Minibinder design against ribosome-binding factor A

The target was ribosome-binding factor A from Bacteroidota, a protein that helps the small ribosomal subunit mature. Its site spanned a helix near the N-terminus, neighbouring strands and loops, and a C-terminal helix, with hydrophobic patches bordered by polar and charged residues.

Target sequence: MESTRQKKVSKVYQQELGIYFQRNGSSFAKGGMITVTAVRVSPDLGVAKVYLSIFAVADKQAVLKEIKERDWEVRKYLASERPEMRVVPELQFYIDDSLDHIERIDELLKGG

Starting binder, 69 residues forming two helices: DDDDEDEFKKVLKEDFKKFVKLLQKYLKKAIKKGVSAKRFREILEEARKAIKRYRKNYLKFLEDDDDDQ

Structure prediction before any mutation:
């Protein structure tokens, strides 16, 4: 069960990361979109699980890998936007497939 | 704070525009390929579902339950 503090911090990070990926997503996924669908922080606020919808790209896993390799940029952004938070959490990125309708459209176009 | 929330709402509106443009690109591809009427209807239905899901999952912040006035 998430505490009130966990819920508040999760919402803050979802907002900040949503802005970040809207502004910087083209550096990870040219021609594609990256949307933050959820953020869940650990009870000690040391880890944040970030769920991403990545679409209109050839390889979602390659985009996810690049995001993970450049997590220092994301953490730097969080530190600059929220200095009142004492520690920037470790970020764990996951793909959220709730918009898989896009992939189904692509399959229908390919005749598959 | 409130400034970050307003900026986030602007971001969501811009992302929705990009999402719609993506769907239009797929529909144009379907027309260019000359897919059957049945296949085109299937593509339209998936596009409709995608918009509905996007609105439910991502645009709820723009339709905040207290801004109906």

All structures and effects on binding described here were predicted by computation, not measured in a laboratory.

1. Phe8Tyr/Tyr54Phe was worth a look, because it improved predicted binding. On the binder's first helix, Tyr8 kept the contact with target Gln15 and also reached Gly18 and Ile19. On the second, Phe54 still lay against target Leu99, a contact that needs no hydroxyl. Binder Tyr58 gained hydrogen bonds to target Thr35 and the Val36 backbone. Neither replacement could be credited alone, and both entered the running best.

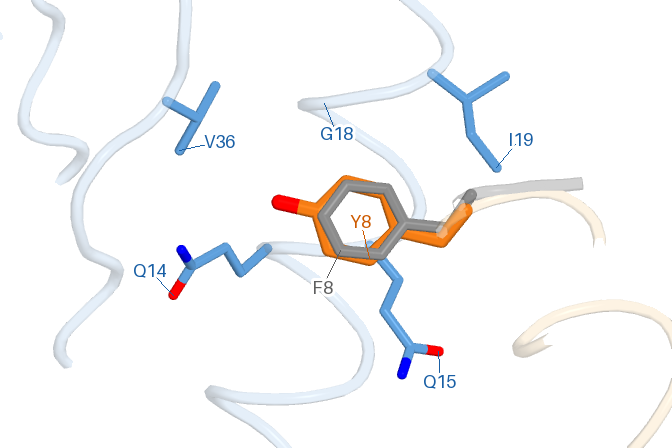
Phe8Tyr, with the old side chain in gray, the new one in orange, and target Gln14, Gln15, Gly18, Ile19 and Val36 in blue. Throughout, dashed lines are the polar contacts of just the one model drawn; the text goes by what most predictions agree on, which may be fewer bonds.

2. Predicted binding after Asp15Trp/Phe54Leu deteriorated. Trp15 extended beyond target Met33 to Thr35 and Phe55, while Leu54 stayed on target Leu99. The indole may have been too bulky beside the strands, or leucine a poorer partner than the aromatic ring. The pair was dropped.

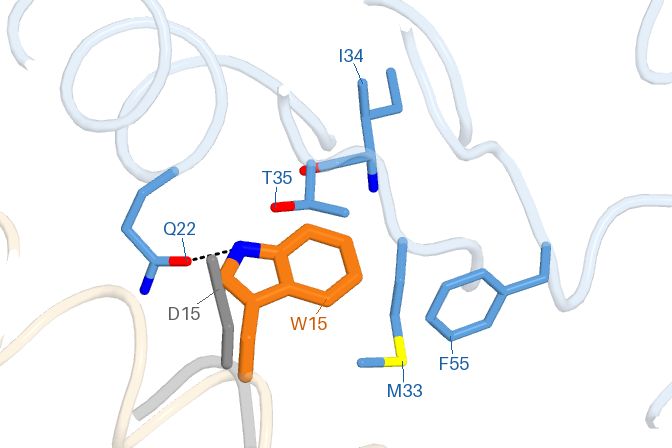
Asp15Trp beside target Met33, Thr35 and Phe55.

3. Following Leu23Ala, modelled binding was reduced. Leu23, on the first helix, had rested against target Ile102, and the variant could not be placed reliably on the target. Shortening the side chain probably removed hydrophobic support for the target's C-terminal helix. Leucine stayed.

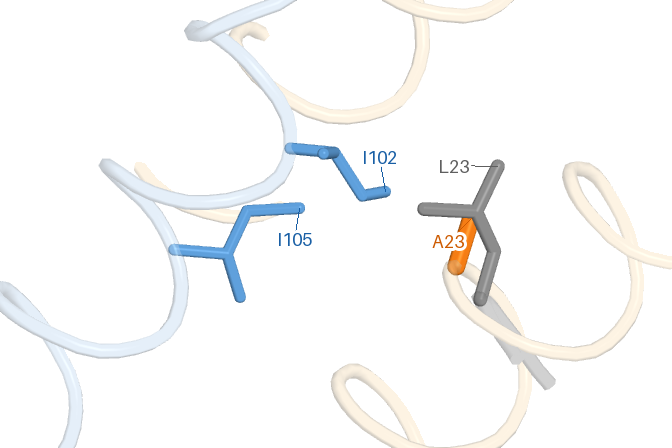
Leu23Ala with target Ile102 and Ile105.

4. For the Leu23Tyr/Ile43Lys/Phe54Gly variant, predicted affinity declined sharply, and no dependable binding arrangement emerged. All the original side chains had met hydrophobic target residues: Leu23 met Ile102, Ile43 met Ile105, Leu108 and Leu109, and Phe54 met Leu99. Added bulk, a buried charge and a missing side chain could each have disrupted that packing. None was kept.

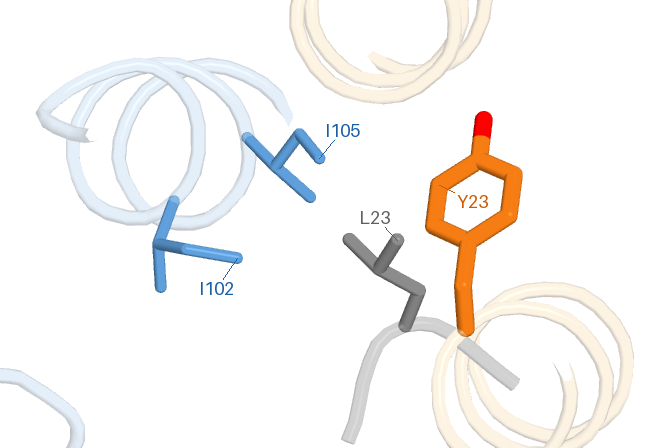
Leu23Tyr, laid onto the earlier design's pose, with target Ile102 and Ile105.

5. Asp4Lys deserved a look, because it improved computed binding. Near the start of the first helix, Asp4 had paired with target Arg82 but sat close to the similarly charged Glu16. Lys4 instead formed salt bridges with target Glu16 and Glu81. Turning repulsion into attraction likely explained the gain, and Lys4 was carried forward.

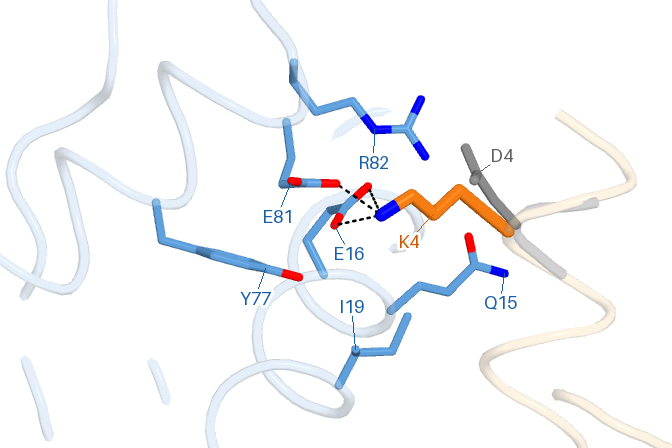
Asp4Lys among target Glu16, Glu81 and Arg82.

6. Modelled binding after Val11Ile/Lys18Phe deteriorated greatly. Ile11 touched target Ile19 and Gln22, as valine had, and Phe18 added target Phe55 to the existing Met33 contact. Elsewhere, binder Tyr58 lost its hold on target Val36, and binder Arg53 left target Leu99. Either first-helix replacement might have shifted the binder, and the running best was unchanged.

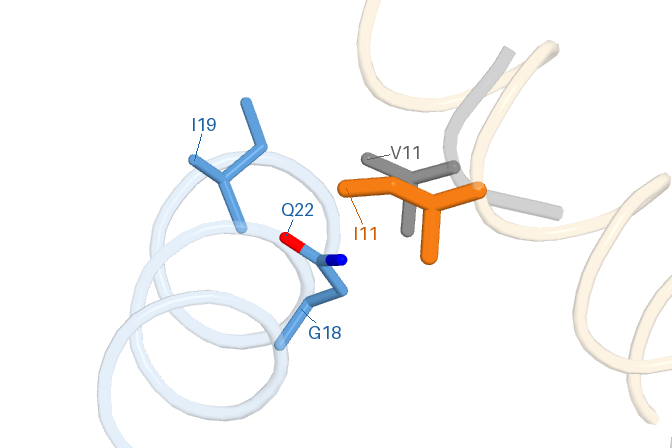
Val11Ile facing target Gly18, Ile19 and Gln22.

7. Following Arg39Lys, predicted binding was reduced. Arg39, on the second helix, had hydrogen-bonded to the backbone of target Leu108. Lysine touched target Leu108 and Gly112 but made no such bond, and binder Glu42 also lost contact with that leucine. Arginine's longer reach and guanidinium group probably suited the carbonyl at this helix end better, and it was retained.

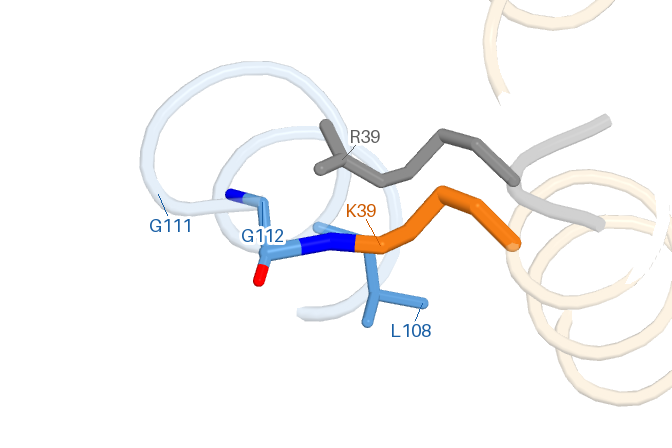
Arg39Lys near target Leu108, Gly111 and Gly112.

8. For the Lys4Leu/Lys60Ala variant, computed affinity held about steady. Leu4 traded the salt bridges for packing against target Val12, Gln15 and Glu16, which may have compensated. Lys60, on the second helix, had only grazed target Gln14, and alanine made no lasting contact. The running best kept both lysines.

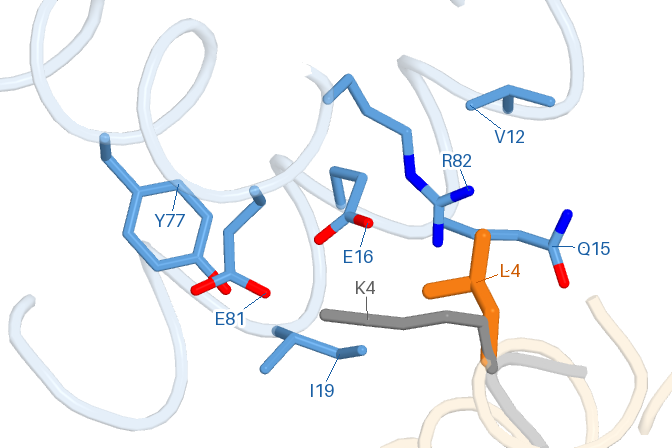
Lys4Leu with target Val12, Gln15, Glu16 and Glu81.

9. Lys18Phe/Lys49Glu/Asn57Ile merited attention, because it improved predicted binding. Phe18 spread from target Met33 to Gly32 and Ala56. On the second helix, Ile57 gave up a hydrogen bond to target Ser98 but kept Thr37 and added Leu99, while Glu49 largely withdrew from target His101. Better hydrophobic coverage was a plausible cause, though no replacement was isolated. All three were carried forward.

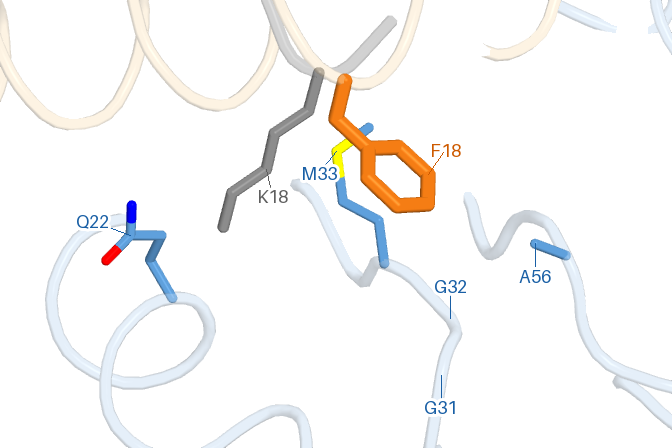
Lys18Phe beside target Gly32, Met33 and Ala56.

10. Computed binding after Glu7Lys/Leu23Met deteriorated severely. Glu7, on the first helix, had formed a salt bridge with target Arg23, and lysine put a positive charge beside that arginine. Met23 still reached target Ile102, although binder Leu22 no longer did. Repulsion was the simplest explanation, but altered packing may have contributed. Both were discarded.

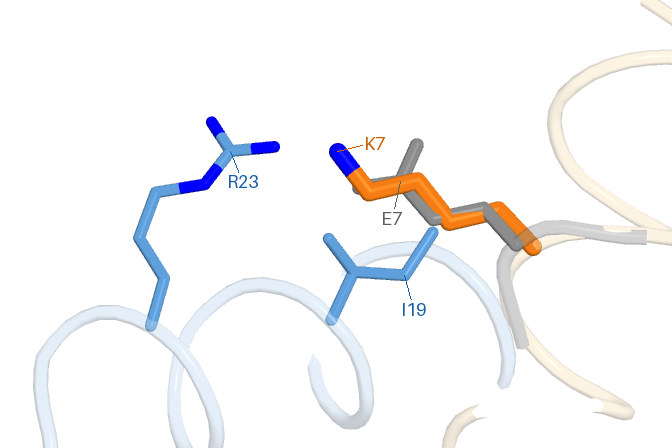
Glu7Lys with target Ile19 and Arg23.

11. Following Asp1Ser/Ala50Gly, modelled binding was enhanced. The terminal Asp1 had only brushed target Arg82, and serine had no steady partner. Ala50, on the second helix, had sat against target His101, whereas glycine only skimmed it and Leu99. The contacts did not explain the gain. Both replacements joined the running best.

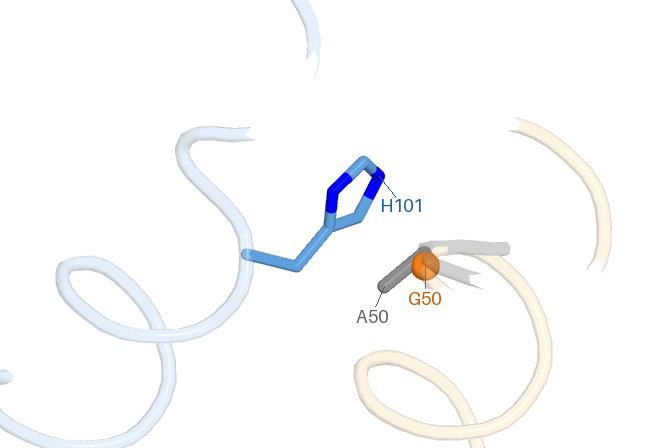
Ala50Gly next to target His101.

12. For the Leu22Asp/Leu23Met/Ile57Lys variant, predicted affinity declined steeply. Asp22 lost leucine's contact with target Ala56 and placed a carboxylate against Ile102. Met23 added target Ile105, and Lys57 gained a salt bridge to target Asp96 and a hydrogen bond to Ser98. The cost of putting charge on hydrophobic surface may have outweighed those additions. The set was dropped.

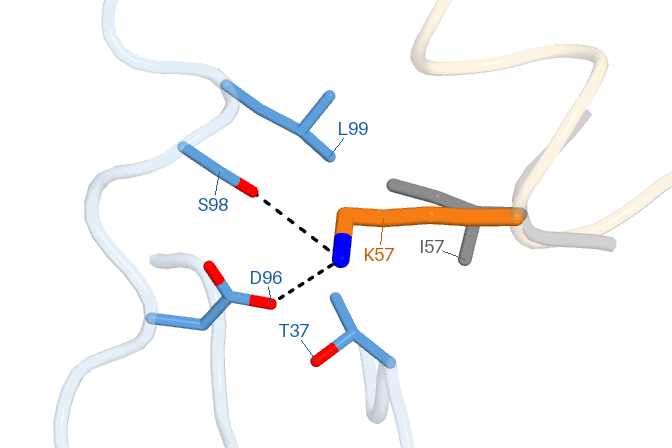
Ile57Lys among target Thr37, Asp96, Ser98 and Leu99.

13. Val11Ile alone was worth a look, because it greatly impaired predicted binding. Isoleucine kept valine's target partners, Ile19 and Gln22, but binder Tyr8 lost target Ile19, binder Phe18 lost target Gly32, and binder Tyr58 lost its hydrogen bond to target Thr35. This suggested a spot too tight for an extra carbon, which could also account for step 6. Valine stayed.

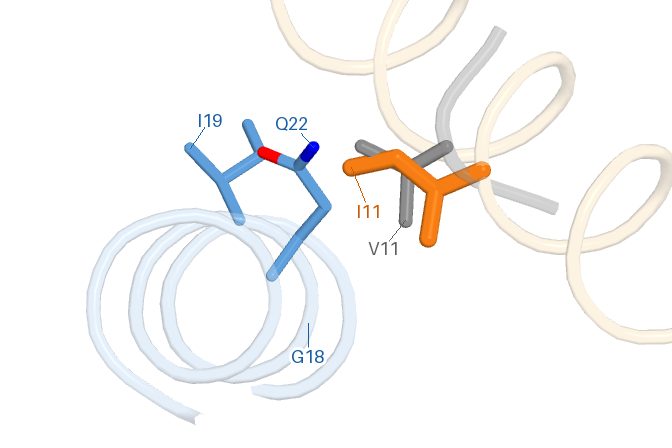
Val11Ile with target Gly18, Ile19 and Gln22.

14. Modelled binding after Val11Tyr/Phe18Tyr/Tyr26Trp deteriorated sharply. Tyr11 kept valine's partners, and Trp26, further along the first helix, kept target Ile102, Ile105, Asp106 and Leu109. Tyr18 bonded to the backbone of target Gly31 but left Gly32 and Ala56, and binder Tyr58 lost its hydrogen bonds to the strand. Crowding at position 11 was again plausible, though not isolated. Nothing was kept.

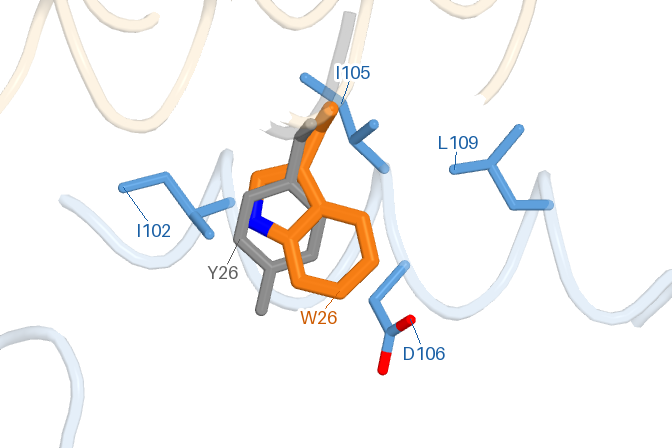
Tyr26Trp against target Ile102, Ile105, Asp106 and Leu109.

15. Following Asp15Asn/Tyr58Ile, computed binding was reduced. Asn15 preserved the contact with target Met33 and the hydrogen bond to Thr35. Ile58 made no stable contact, forfeiting tyrosine's hydrogen bonds and packing along target Thr35, Val36 and Thr37. That loss seemed the likelier cause, since isoleucine is shorter and lacks a hydroxyl. The running best stood.

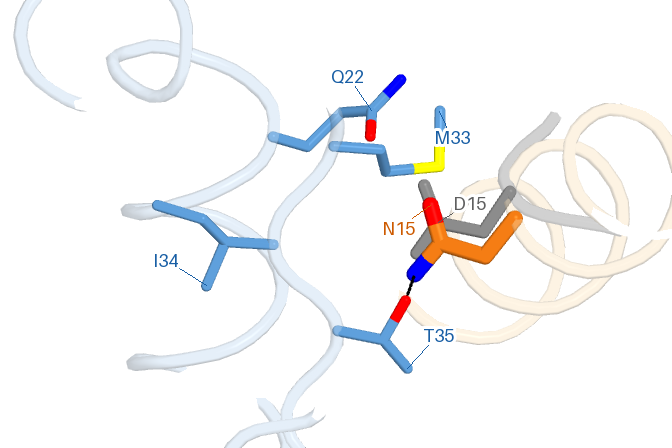
Asp15Asn near target Gln22, Met33, Ile34 and Thr35.

16. For the Asp15Val/Tyr26Trp/Glu46Trp variant, predicted affinity declined. Val15 touched target Thr35 without the hydrogen bond, and Trp26 bonded to the backbone of target Ile102 but left Leu109. On the second helix, Trp46 exchanged a salt bridge with target Arg104 for contacts with His101 and Leu108, while binder Arg39 lost its grip on that leucine. The new contacts may not have repaid the lost polar ones, and the variant was set aside.

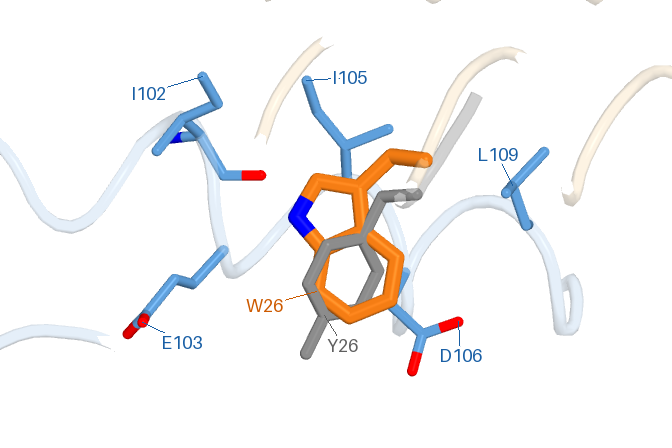
Tyr26Trp with target Ile102, Ile105, Asp106 and Leu109.

17. Glu5Ala/Asp15Gln/Glu46Ile deserved attention, because it improved modelled binding. Gln15 kept the hydrogen bond to target Thr35 and added bonds to Gln22 and the Ile34 backbone, plausibly because its longer amide side chain can both donate and accept. Ile46 lay against target His101, Arg104 and Ile105, while binder Glu49 took over the salt bridge to that arginine. Position 5 remained marginal beside target Gln15. All three were carried forward, with their shares of the gain unresolved.

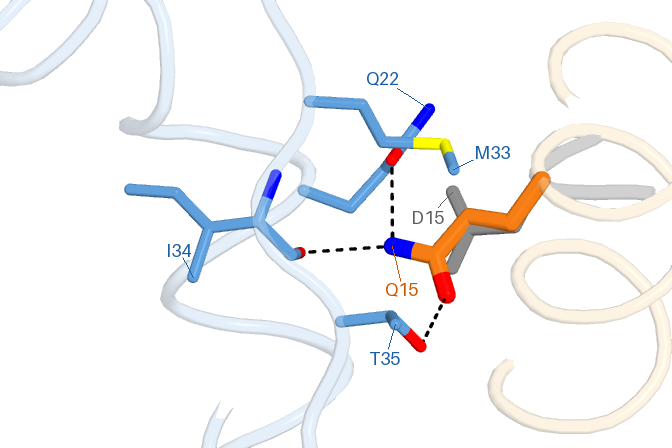
Asp15Gln among target Gln22, Met33, Ile34 and Thr35.

18. Predicted binding after Gln15Asn/Phe18Lys/Tyr58Ile deteriorated greatly. The shorter Asn15 still bonded to target Thr35 but no longer to Gln22 or Ile34. Lys18 retained only target Met33, and Ile58 again lacked a steady partner. These combined losses probably loosened the binder along the target's strands, and none of the replacements was kept.

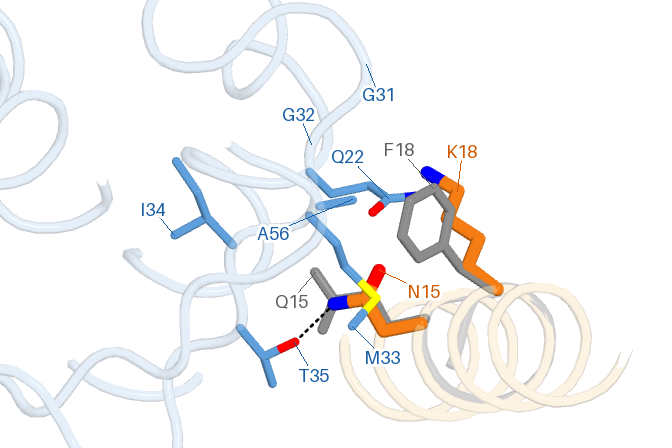
Gln15Asn/Phe18Lys with target Gln22, Gly32, Met33, Ile34, Thr35 and Ala56.

19. Following Tyr8Phe/Leu23Val/Lys33Arg, computed binding was strongly reduced. Phe8 kept the ring's packing but lost the hydrogen bond that Tyr8 by then made to target Gln14. Val23 still touched target Ile102, and Arg33 bonded to the target's Leu109 backbone as lysine had. Binder Glu49 lost its salt bridge with target Arg104. The lost polar contacts or the shorter, less helix-friendly valine may have been responsible. The variant was dropped.

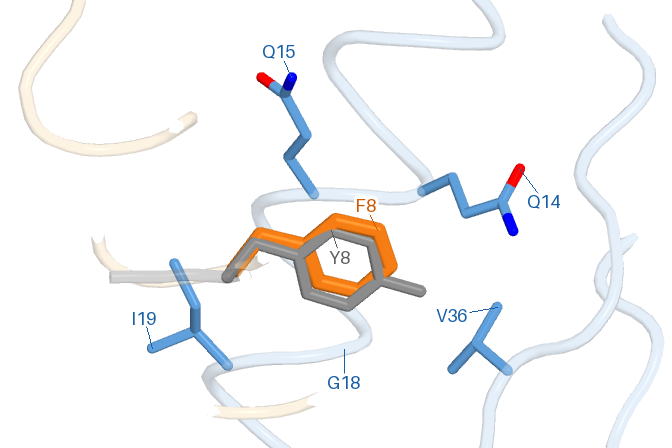
Tyr8Phe beside target Gln14, Gln15, Gly18 and Ile19.

The best design overall came from step 17. It was predicted to bind far better than the starting binder, with a confidently modelled interface, and carried Asp1Ser/Asp4Lys/Glu5Ala/Phe8Tyr/Asp15Gln/Lys18Phe/Glu46Ile/Lys49Glu/Ala50Gly/Tyr54Phe/Asn57Ile.

Final sequence: SDDKADEYKKVLKEQFKFFVKLLQKYLKKAIKKGVSAKRFREILEIAREGIKRFRKIYLKFLEDDDDDQ

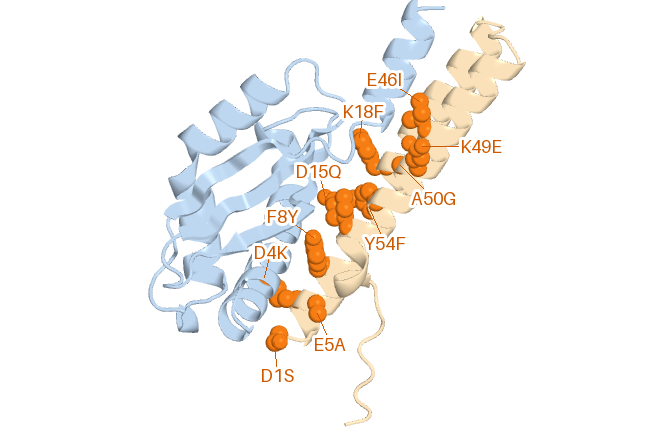
The whole final complex, with the target in pale blue, the binder in pale orange, and side chains that differ from the start as orange spheres.

Along the target's N-terminal helix, the predictions favored lysine at binder position 4 near target Glu16 and Glu81, although a variant with leucine there did about as well. They also favored glutamate at 7 opposite target Arg23, tyrosine at 8 and a compact valine at 11. Across the strands, they favored glutamine at binder position 15 and tyrosine at 58 for hydrogen bonding, with phenylalanine at 18 over target Met33.

Around target Leu99 and the C-terminal helix, the favored binder surface was largely hydrophobic, comprising Leu22, Leu23, Tyr26, Ile43, Ile46, Phe54 and Ile57, with Arg39 and Glu49 making polar contacts at its edge.

The clearest things to avoid, each tested alone, were aspartate at binder position 4, isoleucine at 11, alanine at 23 and lysine at 39. Less certainly, because the replacements came in groups, the predictions disfavored a positive charge at 7, charges at 22 or 43, tryptophan at 26 and the loss of tyrosine at 58.